Substitutions in a minibinder against a MarR family regulator

The target is a MarR family transcriptional regulator from Streptomyces pseudovenezuelae.

Target sequence: MQRPWLTPQELRAWRAYRDLTLVLDDALDQQLRRESGLSHLSYSVLVFLSEAPERRLRMTDLAAELKIARTRLSYTVSRMQEAGWVRREDSAGDKRAQMAALTDVGLAVLEDAAPGHAAMVRAAVFDRLTPEQAHTFGEACEIILAGLTGPDRPTLPTELPWRR

Starting binder sequence: DNEVRREFYAARDTFLAAAERAERTGSPGDMAALDAALAEFMYWMEGYDDWLHYNGLVVDGEDESDEYDEFMDVVYEVFDLYFRLASEAAQ

All structures and effects here are computed, not measured, and come from comparing modelled interfaces.

Binder D80, in helix 3, hydrogen-bonds to target S78 and forms a salt bridge with target R88. What does D80S do?

Prediction: Computed binding goes down. Serine only grazes S78, and binder E64 loses its backbone hydrogen bond to target R96. A short, neutral side chain probably cannot replace the charge pairing with R88.

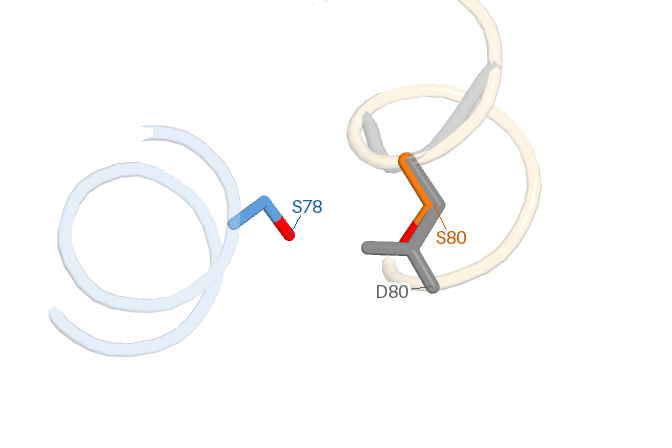
D80S near target S78, old binder overlaid on the new pose, with the old side chain gray, the new one orange and target residues blue. Here and below, any dashes link polar atoms that lie close in one sampled model; the discussion ignores those that don't recur across predictions.

Binder loop residue E64 has a salt bridge to target R70 and a backbone hydrogen bond to target R96. How does E64Q compare?

Prediction: The substitution is predicted to be roughly neutral and is not kept. Glutamine makes no lasting target contact, so the glutamate's interactions seem to contribute little on balance.

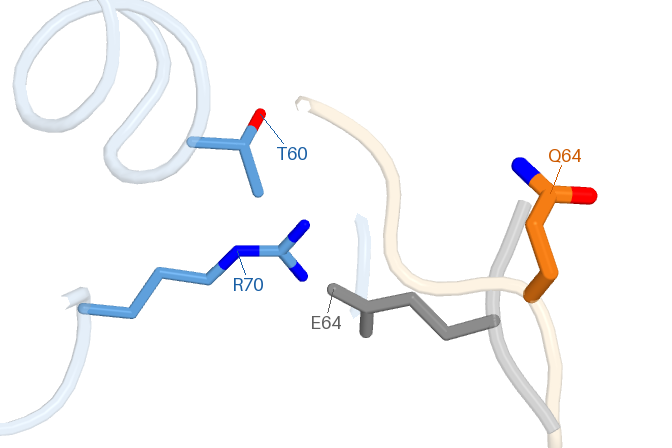
E64Q with target T60 and R70.

In binder helix 3, F79 rests against target S74 and Y75. What follows from F79V?

Prediction: The mutant scores far below the parent sequence, and no reliable binding pose emerges. Valine is hydrophobic, but probably too small to cover the same surface as the ring.

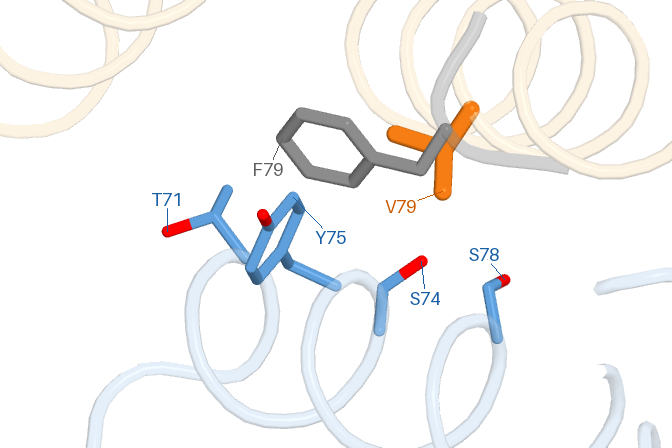
F79V with target T71, S74, Y75 and S78.

Binder D49 in helix 2 brushes target T71, loop residue E62 brushes target R58, and S87 in helix 3 contacts and hydrogen-bonds to target E82. What happens with D49Y, E62W and S87K together?

Prediction: Predicted affinity is much lower, and the binder cannot be placed with confidence. The larger side chains may crowd the interface, but no single substitution can be blamed.

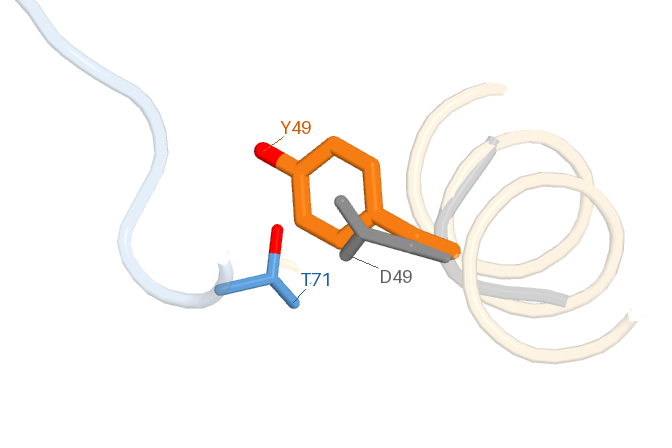
D49Y near target T71, with the mutant overlaid on the parent pose.

Binder E62 lies at the fringe of target R58. What is the effect of E62Q alone?

Prediction: Computed binding is about unchanged, and the parent sequence stays. Glutamine lightly touches target R96 instead, suggesting that this loop position has little need for a charge.

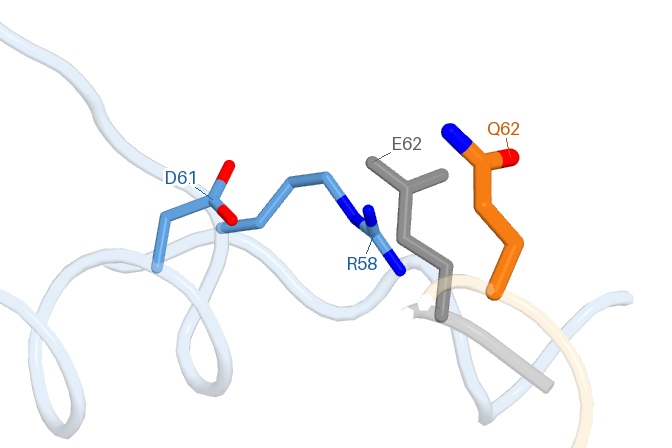
E62Q with target R58 and D61.

E64D shortens the binder's loop residue that contacts target R70 and R96. How does this mutant score?

Prediction: It scores above the parent sequence and replaces it. Aspartate retains the R70 salt bridge without the R96 hydrogen bond. The shorter acid may hold the charge pair with less flexibility, though the contacts alone do not explain the gain.

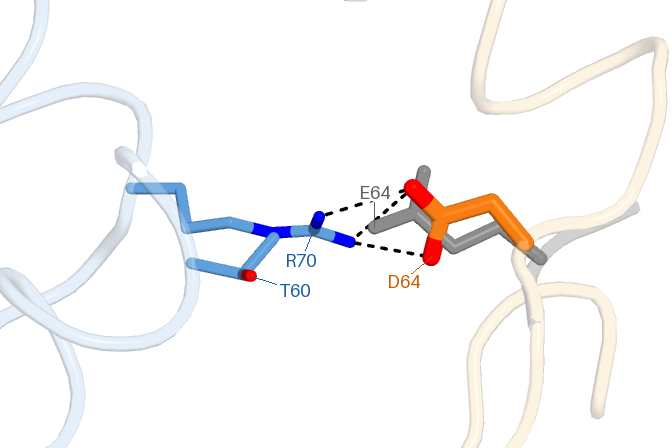
E64D with target T60 and R70.

Y76, in binder helix 3, lies against target S74, R88 and Q98. What does Y76T do?

Prediction: It is expected to enhance affinity and is carried forward. Threonine hydrogen-bonds to S74 and still meets R88, while binder M72 gains a contact with target T71. A compact hydroxyl-bearing side chain may let the helix settle more snugly.

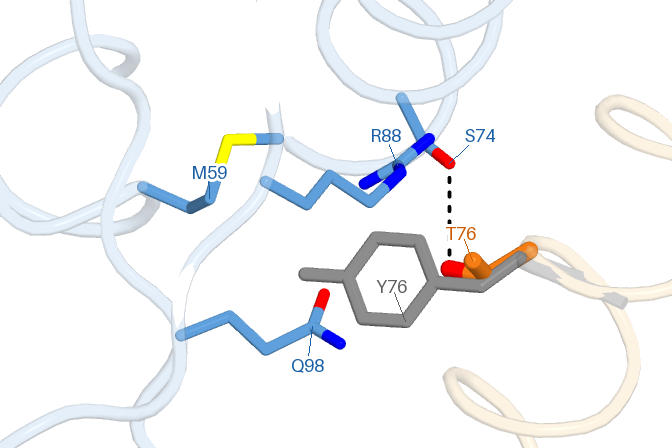
Y76T with target M59, S74, R88 and Q98.

F79I puts isoleucine in place of the binder ring that touches target S74 and Y75. What is the result?

Prediction: Computed binding goes down sharply, with no dependable pose. Isoleucine is larger than valine, yet a branched side chain apparently cannot stand in for a flat aromatic face.

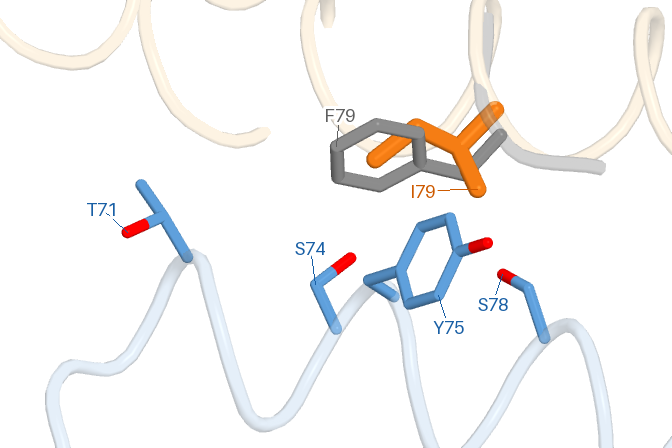
F79I with target T71, S74, Y75 and S78.

What about F79R, which offers target S74 and Y75 a long, charged binder side chain?

Prediction: This substitution is predicted to be strongly deleterious, again leaving the pose uncertain. Taken together, the replacements suggest that the site needs both the shape and the nonpolar character of phenylalanine.

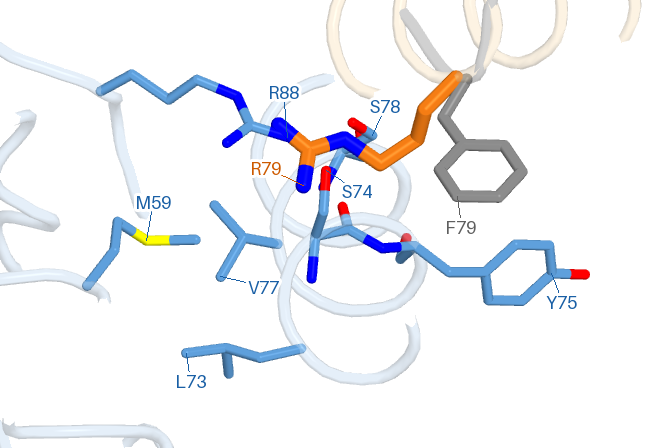
F79R near target S74, Y75 and S78, with the mutant overlaid on the parent pose.

Binder loop residue V58 skims target R70. In helix 3, M72 contacts target R70 and T71, and T76 contacts target S74 and R88. How do V58R, M72L and T76L fare together?

Prediction: Predicted affinity is lower. R58 in the binder finds no stable partner, L72 reaches only R70, and L76 touches S74 and R88 without the hydrogen bond. Binder D66 also loses its salt bridge to target R96. Any of these losses could contribute.

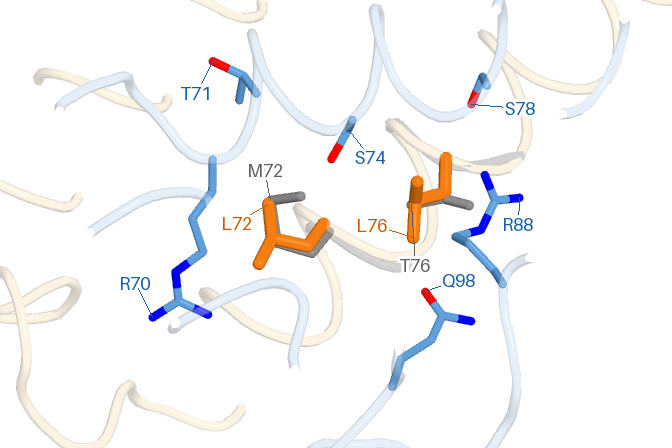
T76L and M72L with target R70, T71, S74 and R88.

Binder M72 spans target R70 and T71. What does M72S do on its own?

Prediction: It is expected to reduce affinity. Serine holds no steady contact with the target, so methionine's long, nonpolar reach is probably useful here.

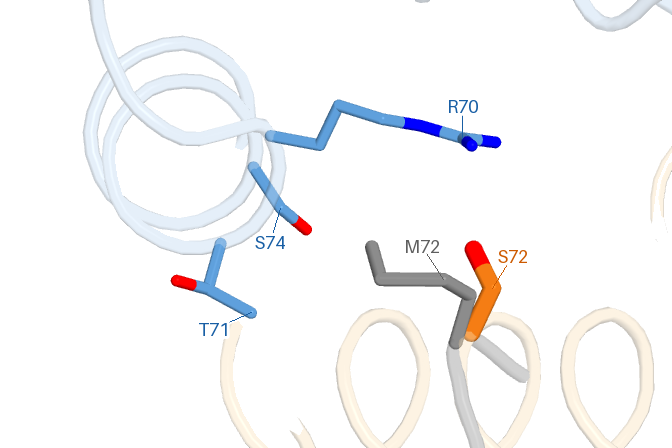
M72S with target R70, T71 and S74.

Binder D64 pairs with target R70. In helix 3, F71 leans on target T71, and V75 just reaches target T71 and S74. What follows from D64Y, F71L and V75T?

Prediction: The mutant scores far below the parent sequence. Y64 exchanges the salt bridge for a backbone hydrogen bond to target R96, L71 loses steady contact, and T75 only skims S74. A new salt bridge from binder D73 to target K95 does not compensate. Since E64Q lost the R70 pairing at little cost, lost packing may matter more, but the substitutions are not separated.

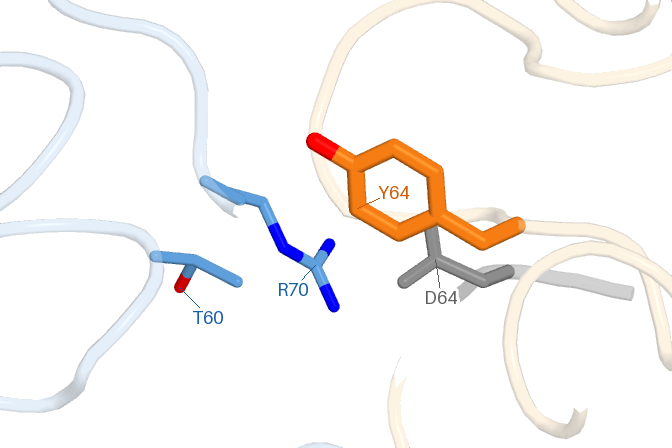
D64Y with target T60 and R70.

Binder G47 in helix 2 and E77 in helix 3 make no lasting target contacts, while S87 touches and hydrogen-bonds to target E82. What do G47A, E77A and S87A do together?

Prediction: Computed binding goes up, and all three enter the parent sequence. A47 and A77 remain out of steady contact, and A87 sits against E82 without a hydrogen bond. The contacts do not account for the gain; alanine may stabilize the helices, but no one substitution can take the credit.

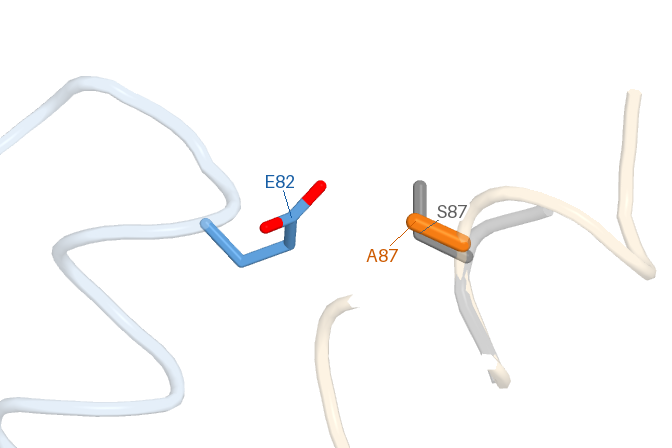
S87A with target E82.

Binder M45 in helix 2 contacts target T71. In helix 3, Y68 lies along target R70, and D73 has no stable partner on the target. How does the mutant with M45K, Y68F and D73H compare?

Prediction: Predicted affinity is far lower, and no trustworthy pose is found. Lysine may be a poor replacement for nonpolar packing near an arginine-rich surface, though the other substitutions could also be responsible.

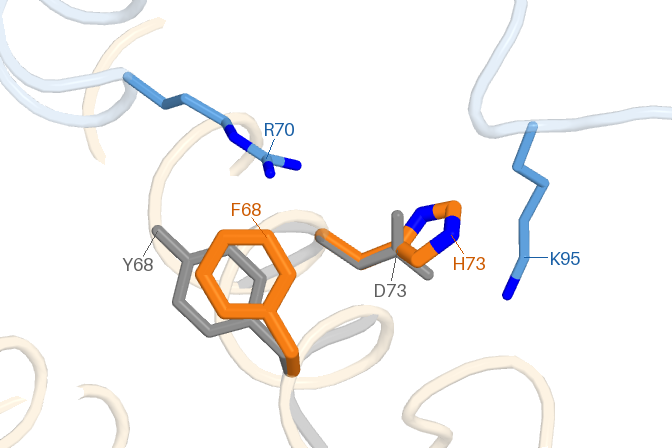
Y68F and D73H near target R70 and K95, with the mutant overlaid on the parent pose.

Along binder helix 3, V75 grazes target T71 and S74, D80 engages target S78 and R88, and F83 covers target Y75, S78, R79 and E82. What is the effect of V75L, D80L and F83K?

Prediction: The combination is predicted to be highly deleterious, with the binder's placement unresolved. Removing both an acid and a broad aromatic contact is a plausible cause, although their shares are unknown.

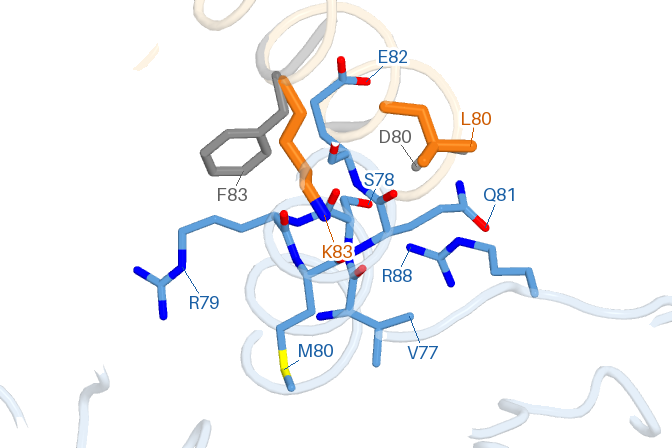
F83K and D80L near target S78, R79, E82 and R88, with the mutant overlaid on the parent pose.

F83L changes only the binder ring that covers target Y75, S78, R79 and E82. How does it fare?

Prediction: Computed binding goes down steeply. Leucine keeps Y75, S78 and R79 but misses E82. Binder M42 also loses target Y75, and binder T76 and D80 both lose target R88. The ring therefore seems to help seat the surrounding interface.

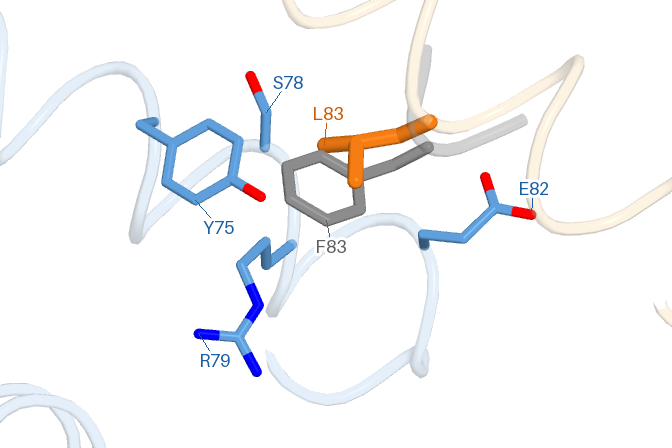
F83L with target Y75, S78, R79 and E82.

The best design carries G47A, E64D, Y76T, E77A and S87A. It scores far above the starting binder, and its modelled interface is confident.

Final binder sequence: DNEVRREFYAARDTFLAAAERAERTGSPGDMAALDAALAEFMYWMEAYDDWLHYNGLVVDGEDDSDEYDEFMDVVTAVFDLYFRLAAEAAQ

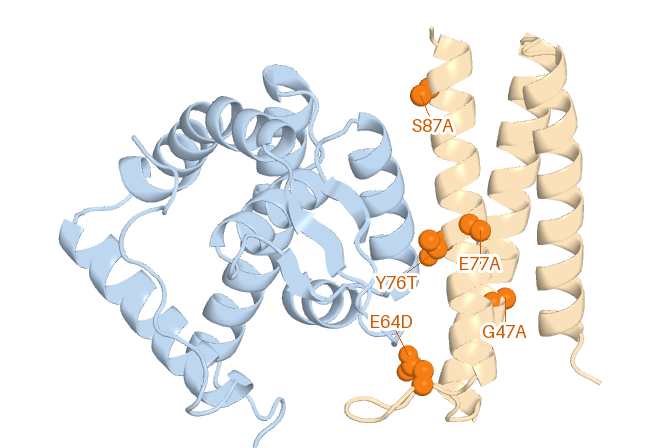
The final complex, with the target pale blue, the binder pale orange and side chains that differ from the start as orange spheres.

The predictions favor a binder that lays its third helix along the target helix running from R70 to E82. Phenylalanines at binder positions 79 and 83, both touching target Y75, appear central, and a long nonpolar methionine at 72 covers target R70 and T71. Binder M42, M45, Y68 and F71 add packing, though none is tested alone.

Around this core, the predictions favor a small hydrogen-bonding threonine at binder position 76 for target S74, and aspartates at 80 and 64 for target R88 and R70. Binder D69, left untested, pairs with target R96. Alanines at binder positions 47, 77 and 87 are favored as a set. The changes to avoid are aliphatic or charged replacements for F79, leucine for F83, and serine for M72 or D80.